The target was a Streptomyces protein annotated as an MBL fold metallo-hydrolase, or possibly one domain of it.

Target sequence: MAVRLTLVSGERTGMVSLWESGAASLLFIDTGTEHTWQDDLVLTSEHDLPRILVPLVKLVEAAADGR

Its site joined strands to a helix. The strands supplied L26, L27, F28 and a stretch from H35 to V42, while the helix supplied I52, P55, L56, K58 and L59.

The starting binder was an antibody Fv: VH: EVQLVQSGAEVKKPGSSVKVSCKASGGSLRQDVISWVRQAPGQGLEWMGGIRPMYDYTNYAQKFQGRVTITADESTSTAYMELSSLRSEDTAVYYCARLSEVKPSEDYFSWGQGTLVTVSS VL: NFMLTQPHSVSESPGKTVTISCTRSSGSISGNNLYWYQQRPGSAPTTVIYRGSNRPSGVPDRFSGSIDSSSNSASLTISGLKTEDEADYYCQSFQFILVIMVFGGGTKLTVL

In silico complex, binder last:
């Protein structure tokens, strides 16, 4: 079973998928630049969540000037 | 095409610090990822850390946490890596590598020429 | 969280084909994040394959990259080997969101 959080801002989409095993998948899609990136990792503590979410949120919410 | 030009070789004493620069010509670093990688003589490539200048977001390899500081100056298109408390095993060639977040034709890392840092007494 | 394992060395004769493997220890390997670099002695690395299978301009088409999901590995294949291909080759996975590079240990290619 996985929990998924999706963030959308303009042409940018971020997704975090979390499994009960502690596995996590971060996905970043920018249709304007045709970039798709996926980072996979295993969370070993709840303290890891802000560490992986902050950079994803920053990417999704970045200003659109020149992106 | 963006070119990366690094500062010149340095000879340092143990316990001191070194700050290596990496200047991007022909473009801004604002929307890039800049990574720092070193290579000790006869060894493989070792990631030290990286920065996304747009948000001043940095991440460091655990081995270097507390000794390395990576920064960028967007106005001069220059990234910096400073390594403190130098030891002889820090003797290596230090590289910067750049990936564009917005230019598909630059959707791969390009590398600076490398900066030799020699740590000896 | 993961390692990339490469053979320490490979060798093959001019004109032949060599394949260098890169196996990811945990989590799924993805071409979207997978790079190959060539490094000759005394020189900076240069990209020969990006995003699993793409070649930068100027890289000969005898260099190719592939992903095998079943073995969780990437491969760099060099056909028509030339003596100039003798170099160290590194695979590298880039966690773009986290800004993390993971390098394989490198493979010395000898062309005999």
């Amino acid at each position: 079973m996985a929990v998924r959080l999706t963030l959308v801002s303009g042409e940018r989409t971020g997704m975090v998928s979390l499994w009960e095993s502690g596995a996590a998948s971060l996905l970043f899609i920018d249709t304007g630049t045709e970039h798709t990136w996926q980072d996979d990792l295993v969370l070993t503590s709840e303290h890891d969540l802000p560490r992986i979410l902050v950079p994803l949120v920053k990417l999704v919410e970045a200003a659109a000037d020149g992106r | 095409e963006v070119q990366l030009v690094q500062s010149g070789a340095e000879v340092k004493k143990p316990g001191s610090s070194v700050k290596v620069s990496c200047k991007a010509s022909g473009g801004s670093l604002r929307q890039d990822v800049i990574s720092w990688v070193r290579q000790a003589p006869g060894q493989g490539l070792e990631w030290m850390g990286g920065i996304r200048p747009m948000y001043d977001y940095t991440n460091y390899a655990q081995k270097f946490q507390g000794r390395v500081t990576i920064t960028a100056d967007e106005s001069t298109s220059t990234a910096y890596m400073e390594l403190s408390s130098l030891r002889s095993e820090d003797t290596a060639v230090y590289y910067c590598a750049r990936l564009s977040e917005v230019k598909p034709s630059e959707d791969y890392f390009s590398w600076g020429q490398g900066t030799l840092v020699t740590v000896s007494s | 969280n993961f390692m990339l394992t490469q053979p320490h060395s490979v060798s093959e004769s001019p004109g032949k084909t060599v394949t260098i493997s890169c196996t990811r220890s945990s989590g799924s390997i993805s071409g979207n994040n997978l790079y190959w670099y060539q490094q000759r002695p005394g020189s900076a690395p240069t990209t020969v394959i990006y995003r699993g299978s793409n070649r930068p301009s100027g890289v000969p088409d005898r260099f190719s990259g592939s992903i095998d999901s079943s073995s969780n590995s990437a491969s760099l294949t060099i056909s028509g080997l030339k003596t100039e291909d003798e170099a160290d080759y590194y695979c590298q996975s880039f966690q773009f969101i986290l800004v993390i590079m993971v390098f394989g240990g490198g493979t010395k290619l000898t062309v005999l």

Binder residues are marked VH or VL and numbered sequentially along each chain; unmarked residues belong to the target. At the outset, CDR-L3 lay against both strands and helix, CDR-H2 rested on the helix, and CDR-H3 reached H35. All structures and binding changes described here were computational predictions, not experimental observations. Each step was built on the running best and compared with it.

The first step carried VL N32->L and was predicted to match the starting design. The CDR-L1 asparagine had only grazed T36 and W37, and leucine did likewise while also brushing Q38. The added hydrophobic surface apparently found little to cover, and the swap was not kept.

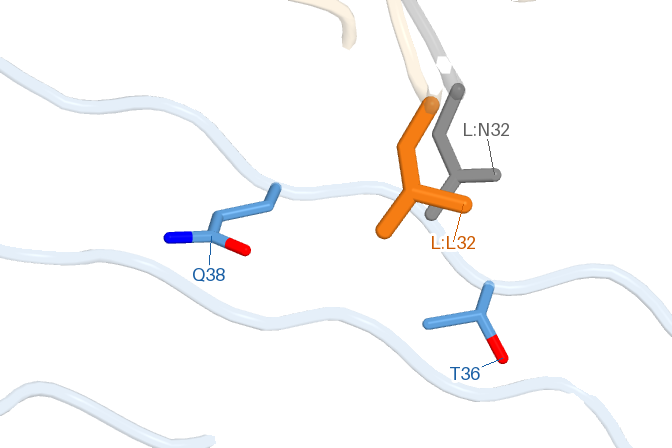
VL N32->L beside T36 and Q38, with the old side chain gray, the new one orange and target residues blue. Dashes in these pictures mark polar contacts in a single prediction; the description keeps to bonds found in a majority of the models.

Next came VH D107->S, and the modelled binder was about as tight as the running best. Aspartate in CDR-H3 had packed against H35 and hydrogen-bonded to it, whereas serine merely skimmed W37. New contacts may have compensated, as VH P104 settled against H35 and VL R24 formed a salt bridge with D40. Aspartate stayed.

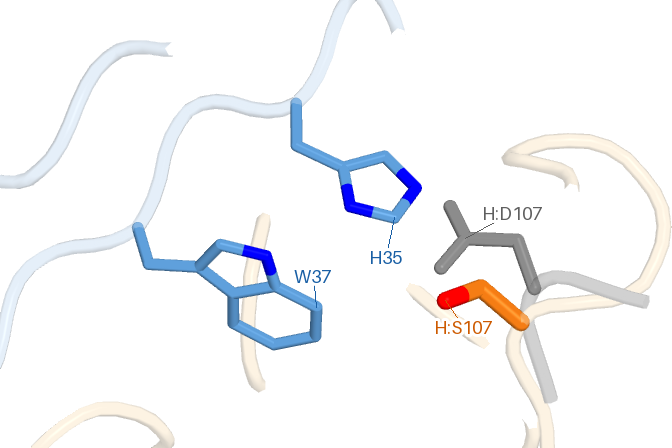
VH D107->S with target residues H35 and W37.

VL I97->R was expected to lower affinity sharply. This CDR-L3 isoleucine had nestled among L26, L27, F28, D39, P55, L56 and L59, its backbone hydrogen-bonded to D39. The arginine variant could not be placed reliably on the target. A long, charged side chain probably cost too much to bury in such nonpolar surroundings, even with an aspartate nearby.

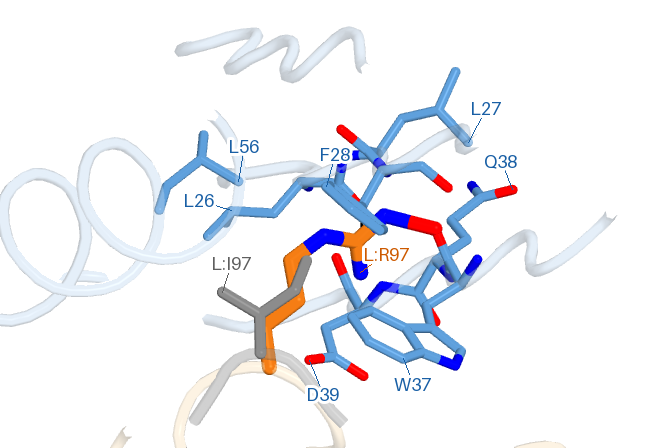
VL I97->R among target residues including L26, F28, D39 and L56.

Introducing VH L99->E + VL I97->Y decreased predicted affinity. Tyrosine kept the isoleucine's partners and added hydrogen bonds to the backbones of I52 and L56, but the binder shifted on the target. In CDR-H3, glutamate lost the leucine's faint touch on W37. The bulky ring may have forced the shift, although the two swaps could not be judged separately. Both were dropped.

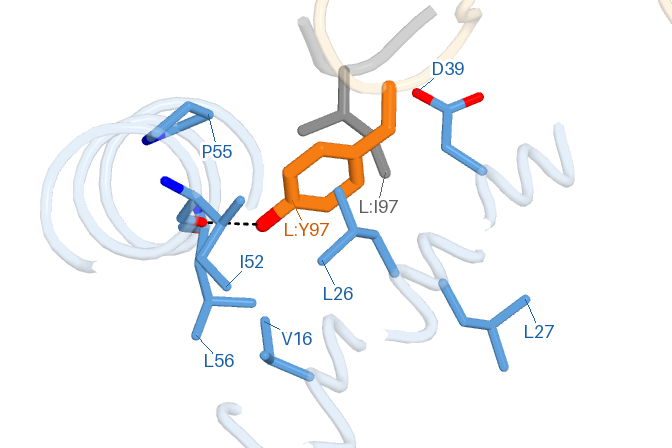
VL I97->Y with target residues including L26, I52, P55 and L56.

With VH Y55->L in place, computed binding rose. The CDR-H2 tyrosine had lain across K58, L59 and A62 and hydrogen-bonded to the backbone of K58. Leucine still covered K58 and L59, and its own backbone now bonded to K58. A compact aliphatic group seemed to suit this helix face, where the lysine's hydrocarbon stem adjoined a leucine. This variant became the running best.

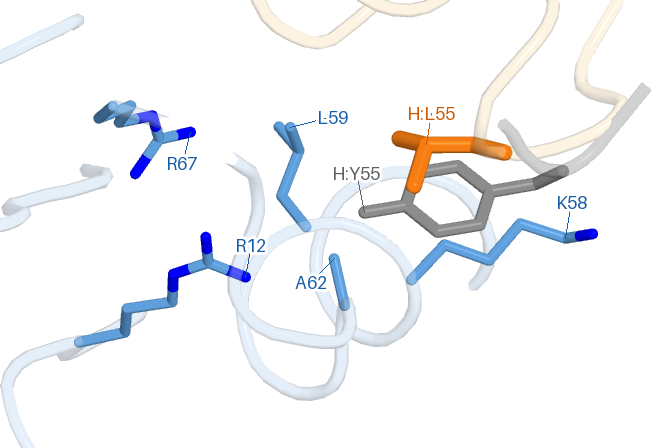
VH Y55->L with target residues including K58, L59 and A62.

Introduced together, VH P104->K + VL Y35->V improved the predicted affinity. Lysine in CDR-H3 grazed T33 and H35 just as proline had, and neither residue at VL 35 held a lasting contact with the target. Elsewhere, VH L55 reached A62, VH Y57 met K58, and VL R24 bonded to the backbone of D40. The benefit may thus have been indirect, and could not be assigned to either swap. Both were carried forward.

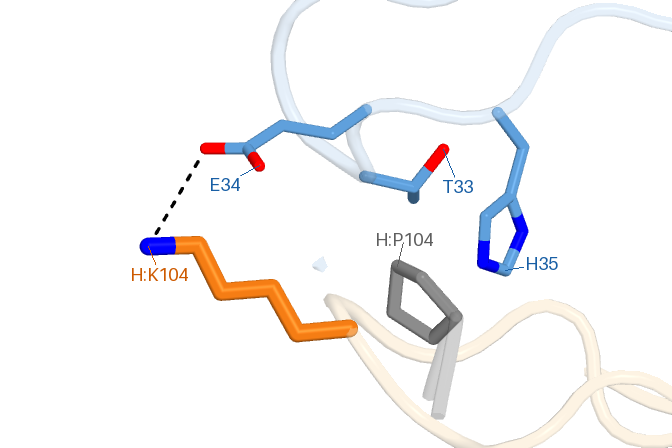
VH P104->K near T33, E34 and H35, with the old binder laid onto the new pose.

The binder carrying VH R52->F + VH M54->R roughly matched the running best in modelled binding. Within CDR-H2, phenylalanine leaned on L59 as arginine had. The new arginine at VH 54 packed against A62, which methionine had only brushed, but brought its positive charge close to R12. That repulsion may have offset gains such as a salt bridge between VH E101 and R12. Neither swap was retained.

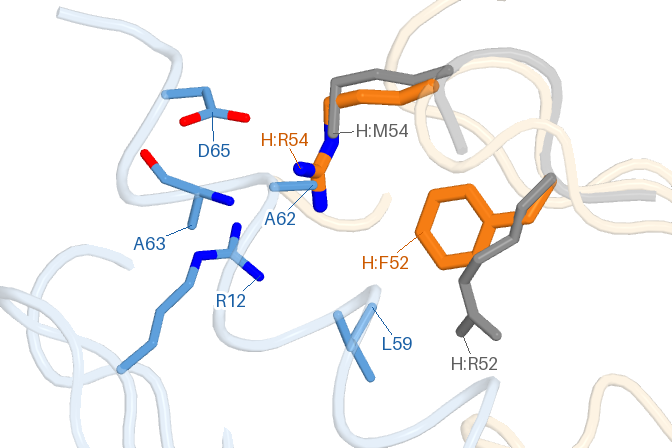
VH R52->F + VH M54->R with target residues including R12, L59 and A62.

The next step tested VL N33->D, giving a binder predicted to be about as tight as the running best. The CDR-L1 asparagine had rested on W37 and bonded to the backbone of Q38; aspartate scarcely reached Q38. Added packing by VL I97 on W37 and VL L98 on D39 perhaps made up the difference. Asparagine remained.

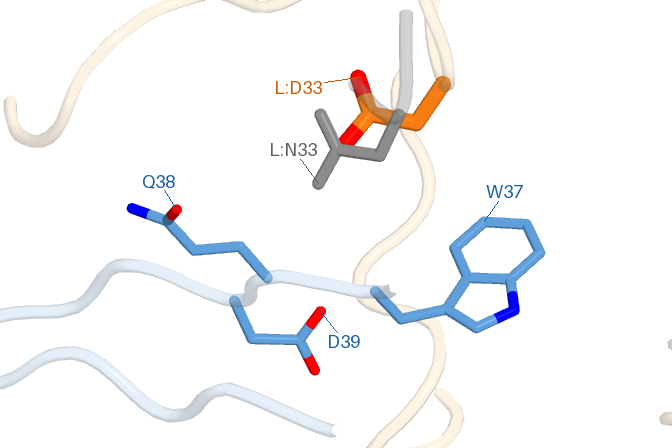
VL N33->D beside target residues W37, Q38 and D39.

VH R52->V was expected to lower affinity. Arginine had packed against L59, whereas valine made no persistent contact, and nearby VH L55 lost its hold on A62. Arginine's long stem can serve as a nonpolar packing surface, and valine was probably too short to replace it.

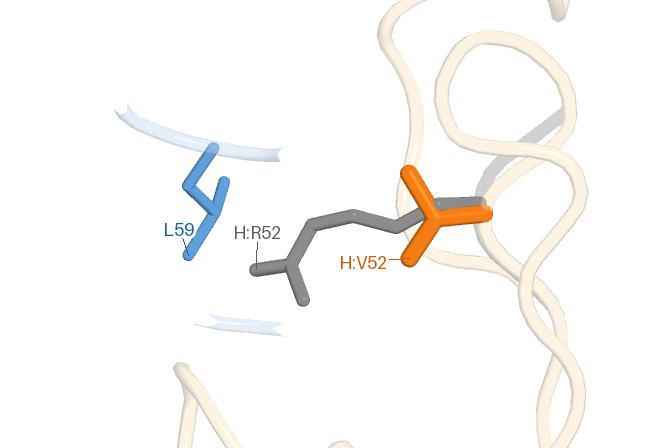
VH R52->V with target residue L59.

Introducing VL Q95->R + VL I97->K greatly decreased computed affinity. Glutamine had lain against D39 and bonded to the backbone of D40, while isoleucine had filled the hydrophobic pocket between strands and helix. No dependable bound arrangement emerged for the variant, despite the acidic residues near both positions. Burial of the lysine was a plausible cause, given the earlier result with arginine at VL 97, but the other swap may have contributed.

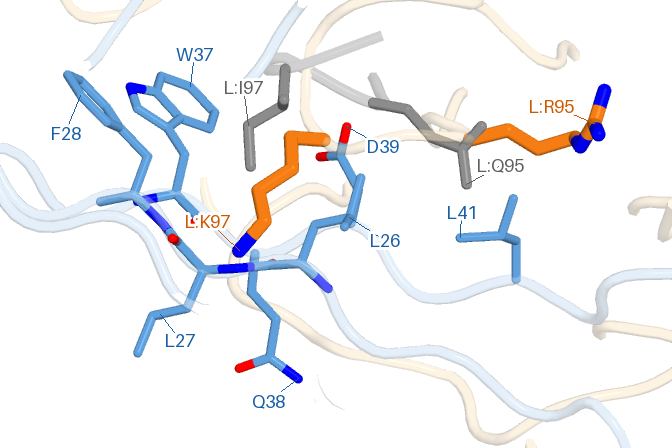
VL Q95->R + VL I97->K near L26, F28, D39 and L41, with the variant laid onto the earlier design's pose.

With VH L55->W in place, predicted binding fell. Tryptophan still touched K58 and L59, but the packing on A62 and the backbone hydrogen bond to K58 disappeared, as did the contact of VH Y57 with K58. Leucine had now outranked both tyrosine and tryptophan here, suggesting that large rings fitted this part of the helix less well.

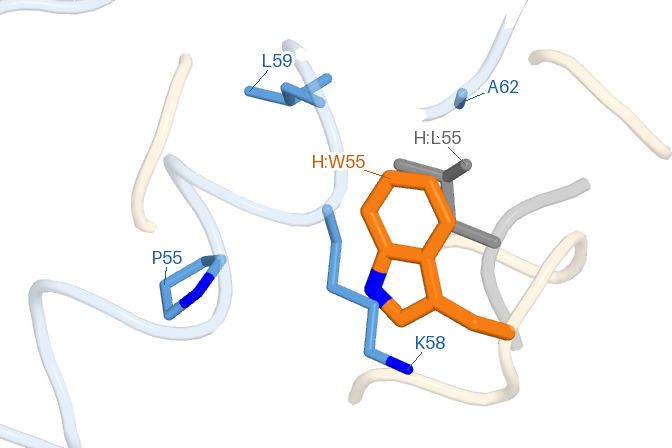
VH L55->W with target residues P55, K58, L59 and A62.

Introduced into CDR-L3, VL Q95->Y left modelled affinity essentially conserved. Tyrosine preserved the glutamine's packing on D39 and its bond to the backbone of D40, and also lay against D40. Meanwhile, VL N33 lost its bond to the backbone of Q38. Gains and losses appeared to balance, and the running best stood.

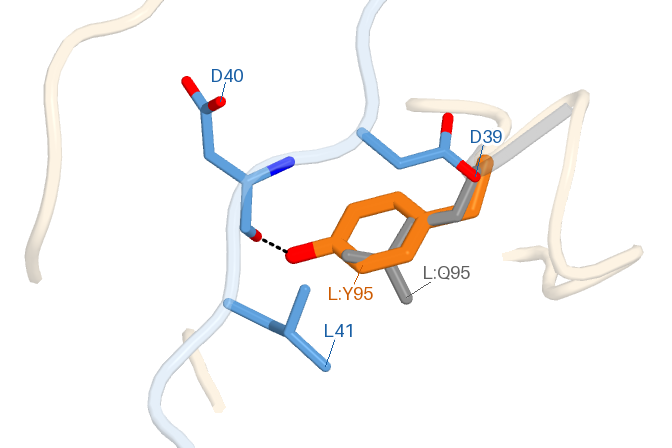
VL Q95->Y beside target residues D39, D40 and L41.

The binder carrying VL Q95->L was predicted to outperform the running best. Leucine kept the packing on D39 but gave up the hydrogen bond to D40, and VL N1 lost its bond to the backbone of V42. These contacts did not explain the gain. One possibility was that leucine cost less to withdraw from water than glutamine or tyrosine, both of which bear polar groups. The swap was carried forward.

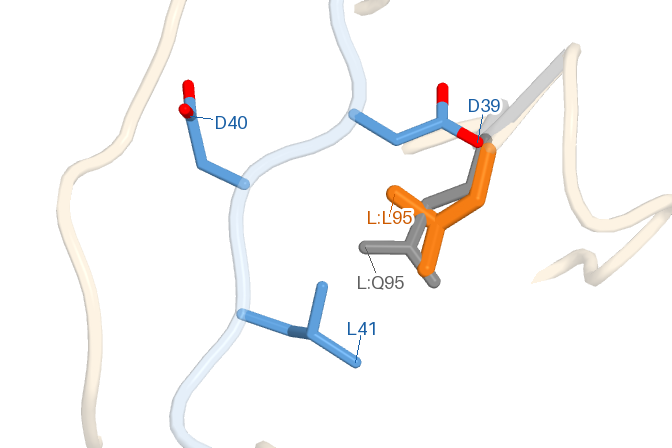
VL Q95->L beside target residues D39, D40 and L41.

Next evaluated was VH R52->Y, and the modelled binder was far looser than the running best. Tyrosine maintained the contact with L59 and added a hydrogen bond to W37, but the binder moved, parting VH L55 from A62, VH Y57 from P55 and VH D107 from W37. Phenylalanine had been tolerated here, so the hydroxyl may have favored a poorer arrangement. That comparison was uncertain, since phenylalanine had come with a second swap and in an earlier design.

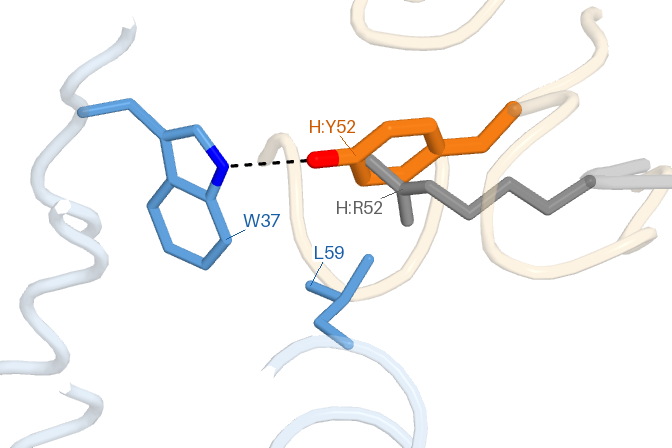
VH R52->Y with target residues W37 and L59.

VL L98->R was expected to reduce affinity. The CDR-L3 leucine had fitted against L26, L41 and I52, with its backbone bonded to D39. Arginine retained only the contact with I52, and neighboring VL I97 drew away from L27. A charged group seemed poorly suited to this aliphatic patch, and leucine stayed.

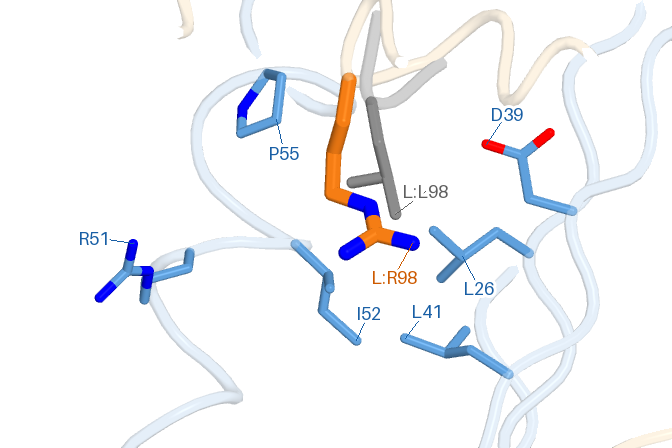
VL L98->R with target residues including L26, D39, L41 and I52.

Introducing VH Q31->D left predicted affinity about unchanged. The CDR-H1 glutamine had hovered at the edge of R12, D65 and R67, and aspartate formed a salt bridge with R67. Ion pairs at the rim of an interface often barely repay the hydration they sacrifice, which may have been the case here. The swap was not kept.

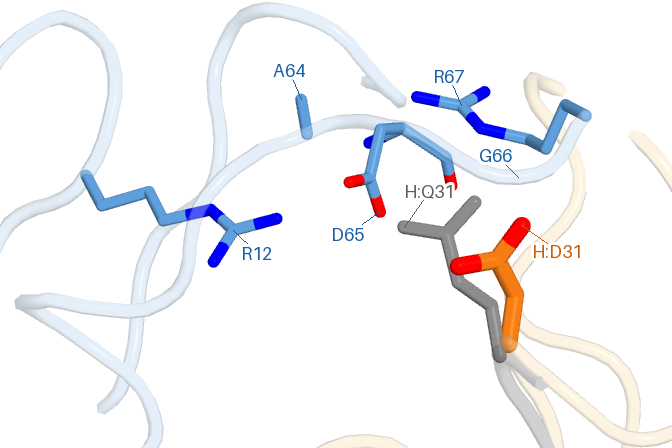
VH Q31->D with target residues including R12, D65 and R67.

With VH K104->T + VL S26->W in place, computed binding fell. Threonine, like lysine, only skirted T33 and H35, and no longer reached G32. Tryptophan in CDR-L1 covered L41 and V42, where serine had just brushed V42. However, VH D107 and VL N32 both lost their packing on W37, and VH L55 left A62. Contact gained at the edge may have cost more elsewhere, though neither swap could be singled out. Both were set aside.

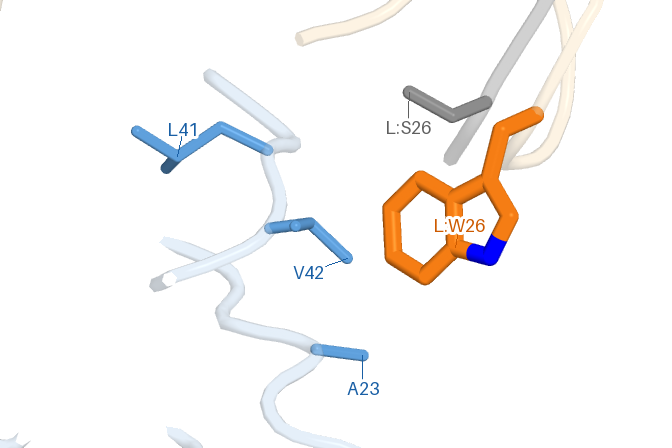
VL S26->W with target residues A23, L41 and V42.

The best design overall carried VH Y55->L + VH P104->K + VL Y35->V + VL Q95->L. It was predicted to bind far better than the start, and its interface was modelled with confidence.

Final sequence: VH: EVQLVQSGAEVKKPGSSVKVSCKASGGSLRQDVISWVRQAPGQGLEWMGGIRPMLDYTNYAQKFQGRVTITADESTSTAYMELSSLRSEDTAVYYCARLSEVKKSEDYFSWGQGTLVTVSS VL: NFMLTQPHSVSESPGKTVTISCTRSSGSISGNNLVWYQQRPGSAPTTVIYRGSNRPSGVPDRFSGSIDSSSNSASLTISGLKTEDEADYYCQSFLFILVIMVFGGGTKLTVL

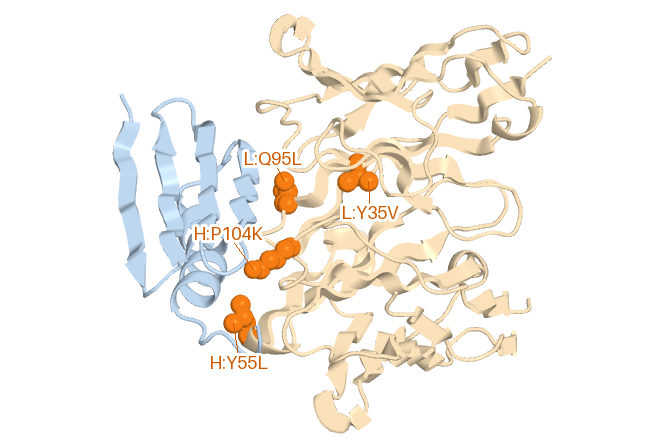
The whole final complex, with the target pale blue, the binder pale orange and side chains that differ from the start as orange spheres.

For this target, the predictions favored a hydrophobic CDR-L3 anchored by backbone hydrogen bonds to D39. VL F96 lay against F28, W37 and L59, VL I97 filled the pocket between strands and helix, and VL L98 covered L26, L41 and I52. Branched aliphatic side chains fared best among those tried at VL 95, VL 97 and VL 98. Alongside, W37 was surrounded by residues from both chains, including VL F94, VL R51 and VH L99.

On the helix, the predictions favored leucine at VH 55 and a side chain long enough to reach L59 at VH 52, with arginine the best supported choice. VH K104 and VL V35 were supported as a pair. Single swaps at VH 31, VH 107, VL 32 and VL 33 made little difference.

The predictions argued against positive charge at VL 97 or VL 98, large rings at VH 55, and valine or tyrosine at VH 52. They favored preserving the nonpolar fit on strands and helix over adding hydrogen bonds or salt bridges.